# Mutating an antibody against a PRC-barrel protein

The target is a PRC-barrel domain-containing protein from Oceanirhabdus: MYRKYDFMSMEIYNLKGKRLGTVNDICFNFSKNTVVGFTVESAIPFKKNGFIHKNDVIYFNDNMIAKDFGVIEGIPLKNILNMDVYNLDGHIVGIVSDVIIDKELRLVGLVLSGGLLKDIFQGRRIISVKRIILGEENIIYYGKERIMFRNLVHI

The starting binder is an antibody Fv: VH: QVQLVQSGAEVKKPGASVKVSCKASGYTNNFVLYSWVRQAPGQGIEWMGWIAFQNGKANYAQKVQGRVTMTTDRSTSTAYMDLRSLRSDDTAVYYCARIVVHPNRDNSSDPIEEVWGQGTTVTVSS VL: DVVMTQSPLSLPVTLGQPASISCRSSQSLVDIFGDNDLNWFQQRPGQSPRRLIYKASNRVSGVPDRFSGSGSGTDFTLKISRVEAEDVGFYYCMQDYDEPYTFGGGTKVEIK

The site includes the target's E11 and the stretch from Y13 to L20, where L15 lies beside the basic K16, K18 and R19. It also takes in strand residues I58, Y59 and I65, and loop residues such as I44, K67, D68 and F69.

Antibody residues are marked HC (heavy chain) or LC (light chain), and unmarked residues are the target's. Numbering is sequential along each chain. All structures are predicted, and every verdict on binding is computed from them rather than measured. Each design is compared with the baseline, the best design so far.

## Design 1

What does LC I32R/Y97L, in CDR-L1 and CDR-L3, do to the starting design?

The pair is predicted to strengthen binding and becomes the baseline. LC I32 rests against I44 and F69, whereas the arginine keeps I44 and forms a salt bridge with D68. LC 97 goes from no steady contact to grazing K16. The new charge pair is the likelier cause, though the mutations arrive together.

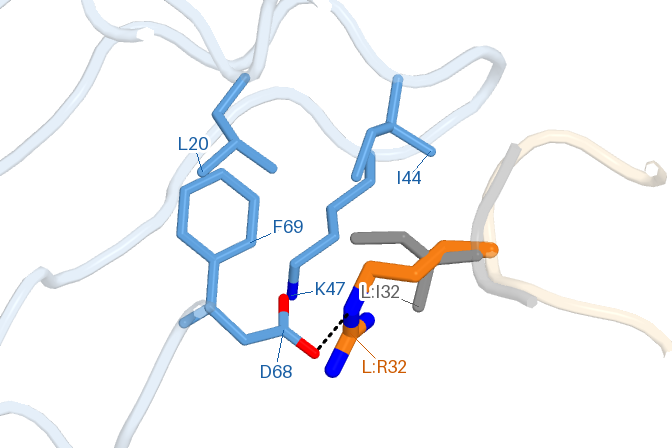
LC I32R near I44, D68 and F69, with the old side chain gray, the new one orange and target residues blue. The close-ups each come from a single predicted structure, whose polar contacts are dashed; only those that persist from model to model count as bonds in the text.

## Design 2

How does HC P103F in CDR-H3 fare alongside LC R32L?

This combination is predicted to be harmful and is dropped. The phenylalanine keeps the proline's contact with Y13 and adds G17 and I65, but LC L32 touches only I44. The salt bridge to D68 disappears, as does that between HC D110 and K18, and these losses may outweigh the added packing.

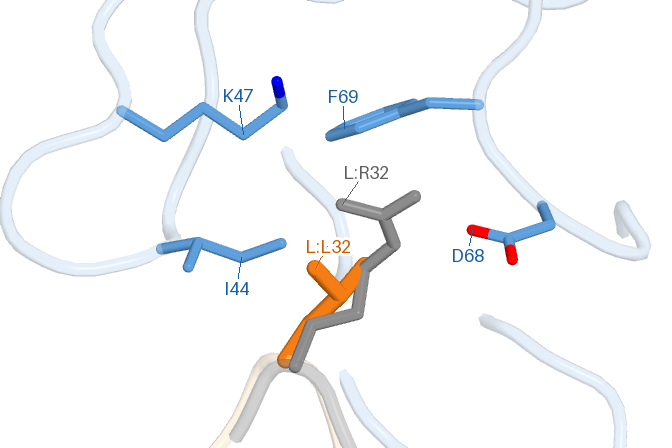
LC R32L beside I44, D68 and F69.

## Design 3

What follows from HC N104S/N107D with LC R32E/D96Y?

Binding is predicted to weaken, so the baseline stands. LC E32 puts a negative charge near D68, probably turning attraction into repulsion. HC S104 loses the backbone hydrogen bond to G17, and HC D107 trades hydrogen bonds and packing at K18 and R19 for a salt bridge with K18. LC Y96 still touches K16 but cannot pair with its charge. No single mutation can be blamed.

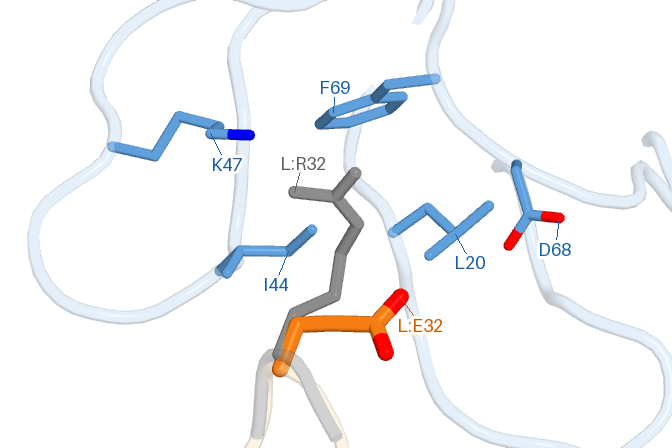
LC R32E with I44, K47 and D68.

## Design 4

What is the effect of HC N55D/R105Y, in CDR-H2 and CDR-H3?

It is predicted to be very harmful and is discarded. In the baseline, HC N55 hydrogen-bonds to the I58 backbone and lies against Y59, while HC R105 pairs with E11. The variant cannot be placed reliably on the target. Losing the amide's hydrogen-bond donor, the arginine's charge or both could be responsible.

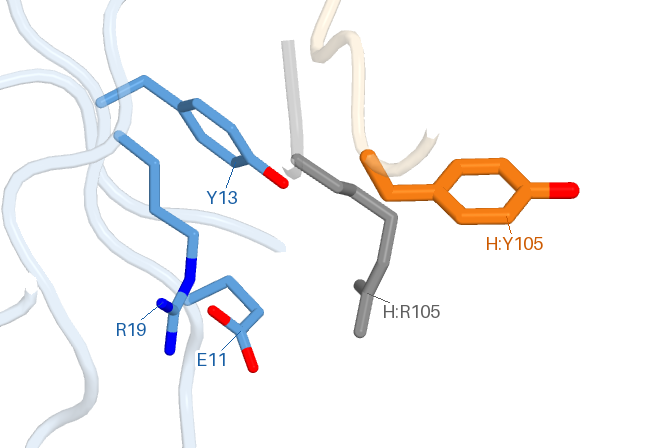
HC R105Y near E11, Y13 and R19.

## Design 5

What happens when HC F31Y adds a hydroxyl in CDR-H1?

The mutation is predicted to weaken binding, and phenylalanine stays. HC F31 nestles against I58, Y59 and I65. Tyrosine gains a hydrogen bond to the N63 backbone but leaves I58, suggesting that this hydrophobic patch prefers a wholly nonpolar ring.

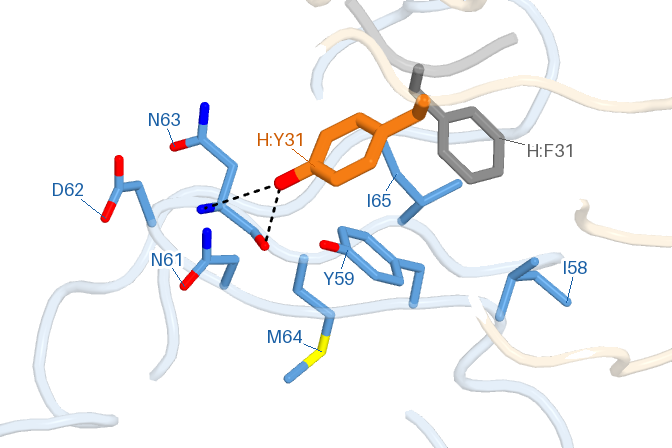
HC F31Y among I58, Y59, N63 and I65.

## Design 6

How does LC R32N do on its own?

It is predicted to be harmful, so arginine remains. The shorter, neutral asparagine still reaches I44 but loses both packing and charge pairing with D68. This isolated change supports the idea that reaching D68 is what makes arginine useful.

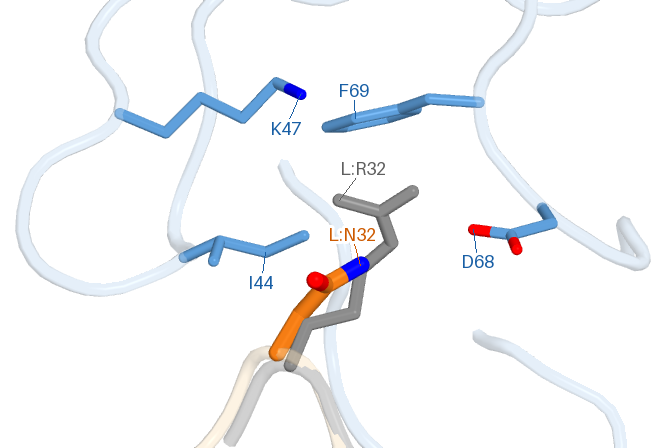
LC R32N alongside I44, D68 and F69.

## Design 7

What comes of HC K57N/N59T in CDR-H2 with LC D35S/D37G in CDR-L1?

Together they are predicted to weaken binding greatly, and none is kept. In the baseline, LC D35 pairs with K18 and LC D37 with K16. HC K57 hydrogen-bonds to the V57 backbone and leans on I58, while HC N59 brushes K67. The variant has no dependable modelled position. Removing the acids that face the target's lysines is a plausible cause, but the HC mutations may contribute.

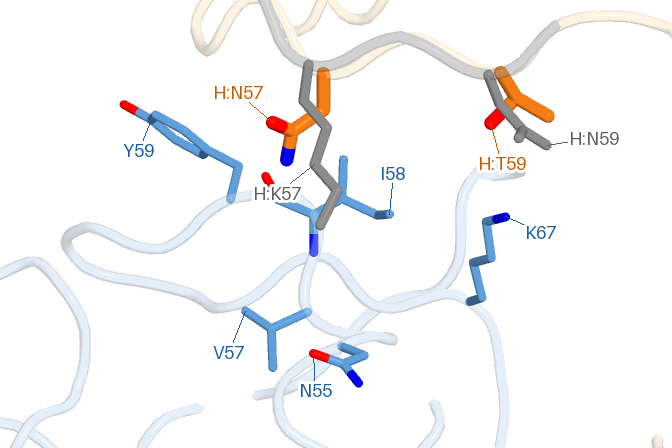
HC K57N/N59T, overlaid on the earlier design's pose, near V57, I58 and K67.

## Design 8

Where does HC N107G with LC R32L/F33I/K55H lead?

The set is predicted to be very harmful, leaving the baseline unchanged. Its binding geometry is uncertain, so only the old contacts offer clues. HC N107 lies along K18 and R19, LC R32 pairs with D68, and LC F33 covers K18, R19, L20 and I44. Disturbing these probably costs more than any relief from removing the positive LC K55 near K18.

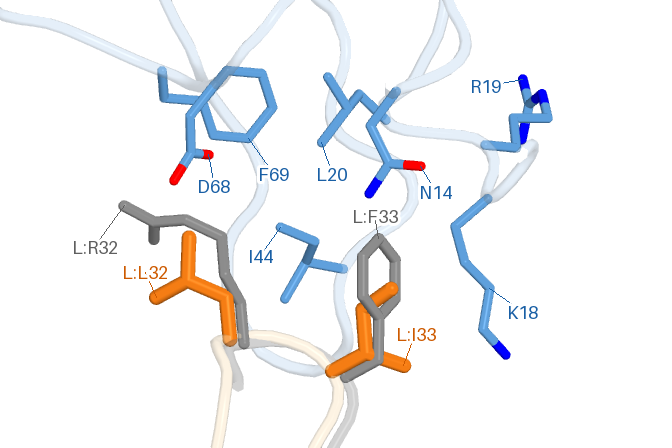
LC R32L/F33I, superimposed on the earlier design's pose, with K18, R19, L20, I44 and D68.

## Design 9

What does HC W50Y, a smaller aromatic in CDR-H2, do?

This swap is predicted to be helpful and joins the baseline. Tryptophan touches L15, I58 and K67, while tyrosine retains only L15. The contacts do not explain the gain.

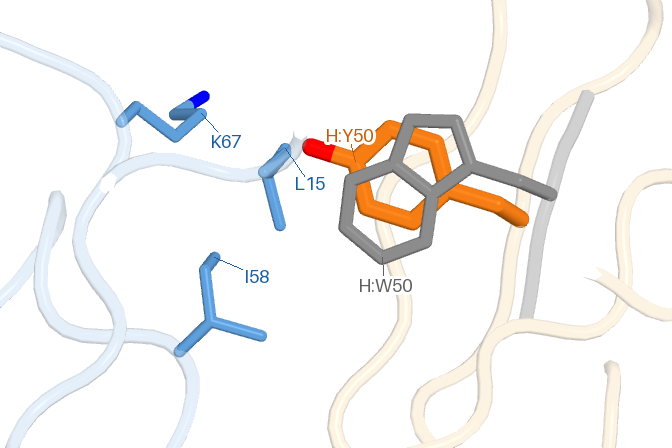
HC W50Y with L15, I58 and K67.

## Design 10

How does the antibody respond to HC R105L with LC E99H in CDR-L3?

Predicted binding weakens sharply, and both mutations are dropped. Leucine settles against Y13 and removes a like charge near R19, but gives up the salt bridge to E11. Histidine touches K67 without the glutamate's salt bridge. Packing appears to be a poor substitute for at least one of these charge pairs.

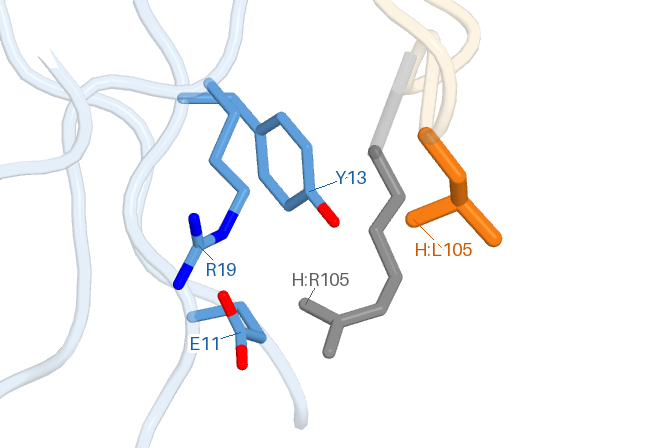
HC R105L beside E11, Y13 and R19.

## Design 11

What if the only mutation is LC F33K, in CDR-L1?

It is predicted to be very harmful, so phenylalanine is retained. The ring lies across K18, R19, L20 and I44, whereas the lysine variant yields no trustworthy pose. Lysine probably both sacrifices that broad packing and brings positive charge to an already basic patch.

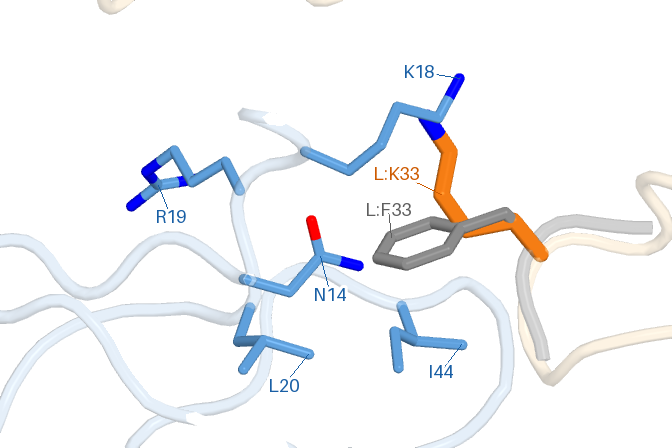
LC F33K, placed on the earlier design's pose, near K18, R19, L20 and I44.

## Design 12

What results from LC E99K/Y101S in CDR-L3?

The pair is predicted to weaken binding and is set aside. LC E99 pairs with K67 and LC Y101 skims L15, but neither replacement holds a steady contact. The charge reversal is the likelier culprit, although LC R32 also loses packing against D68 and F69.

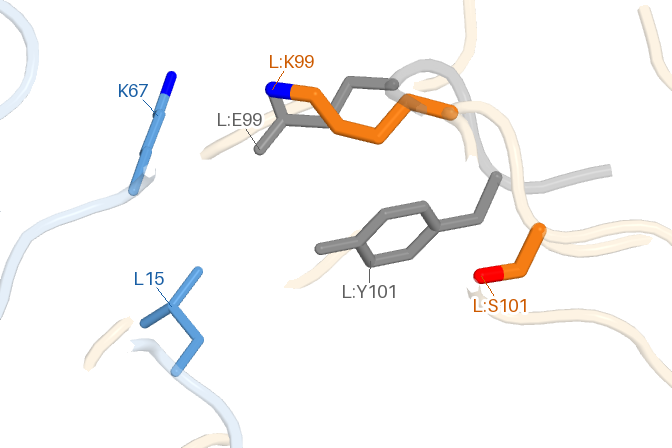
LC E99K/Y101S with L15 and K67.

## Design 13

What happens when HC A52G removes a methyl group in CDR-H2?

Binding is predicted to weaken greatly, and alanine stays. Its light touch on I58 vanishes, and HC K57 loses its packing against V57. These small changes hardly explain so large an effect, though glycine may make the loop more flexible.

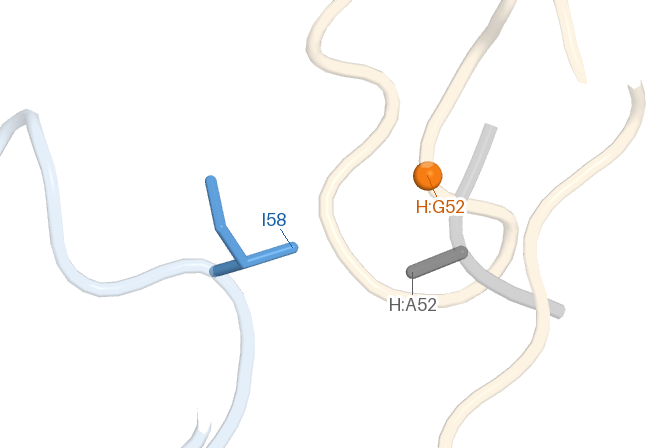
HC A52G next to I58.

## Design 14

How does HC N59V/P103L/N104S/S109G, spanning CDR-H2 and CDR-H3, turn out?

The combination is predicted to strengthen binding and becomes the baseline. HC L103 keeps Y13 and extends to N63 and I65. HC S104 preserves the backbone hydrogen bond to G17, unlike in design 3. HC 59 still only grazes I58 and K67, and HC 109 still has no steady contact. The leucine's wider packing is a reasonable explanation, but it is never tested alone.

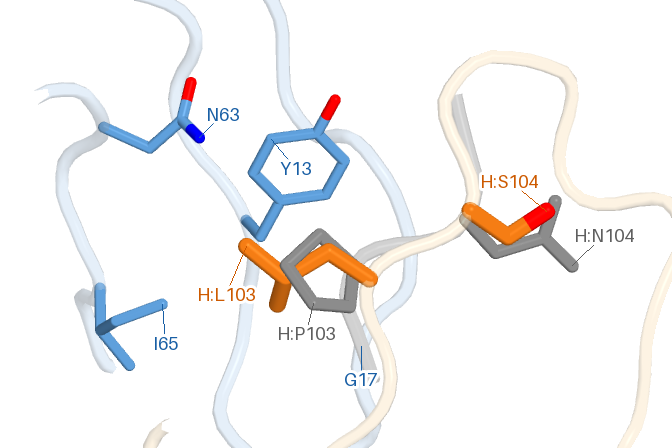
HC P103L/N104S among Y13, G17, N63 and I65.

## What this target wants

Design 14 is the best overall and is predicted to bind far more strongly than the start. It carries LC I32R/Y97L and HC W50Y/N59V/P103L/N104S/S109G.

Its sequence is: VH: QVQLVQSGAEVKKPGASVKVSCKASGYTNNFVLYSWVRQAPGQGIEWMGYIAFQNGKAVYAQKVQGRVTMTTDRSTSTAYMDLRSLRSDDTAVYYCARIVVHLSRDNSGDPIEEVWGQGTTVTVSS VL: DVVMTQSPLSLPVTLGQPASISCRSSQSLVDRFGDNDLNWFQQRPGQSPRRLIYKASNRVSGVPDRFSGSGSGTDFTLKISRVEAEDVGFYYCMQDLDEPYTFGGGTKVEIK

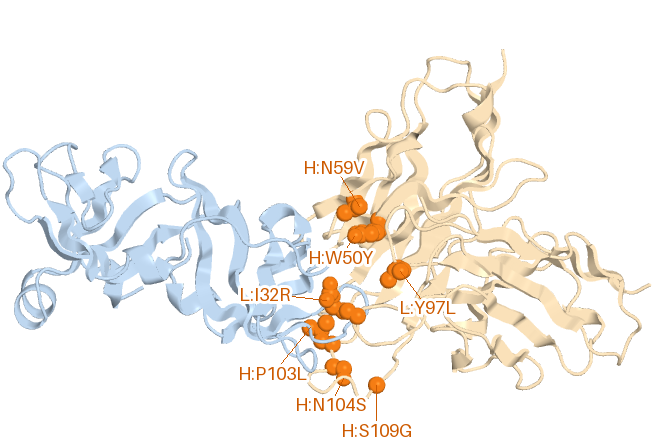
The whole final complex, with the target pale blue, the binder pale orange and side chains that differ from the start as orange spheres.

The predictions favor complementary charges: arginine at LC 32 for D68 and at HC 105 for E11, and acids at LC 35, LC 37 and LC 99 for K18, K16 and K67, respectively. Of these positions, only LC 32 is tested alone.

For packing, they favor phenylalanine at LC 33 against K18 to L20 and I44, phenylalanine at HC 31 against Y59 and I65, and tyrosine at HC 50 against L15. With less certainty, they support leucine at HC 103 and asparagines at HC 55 and HC 107, which hydrogen-bond to the target's backbone.

They argue against neutralizing or reversing the paired charges, placing lysine at LC 33, adding a hydroxyl to HC F31, or trimming HC A52 to glycine.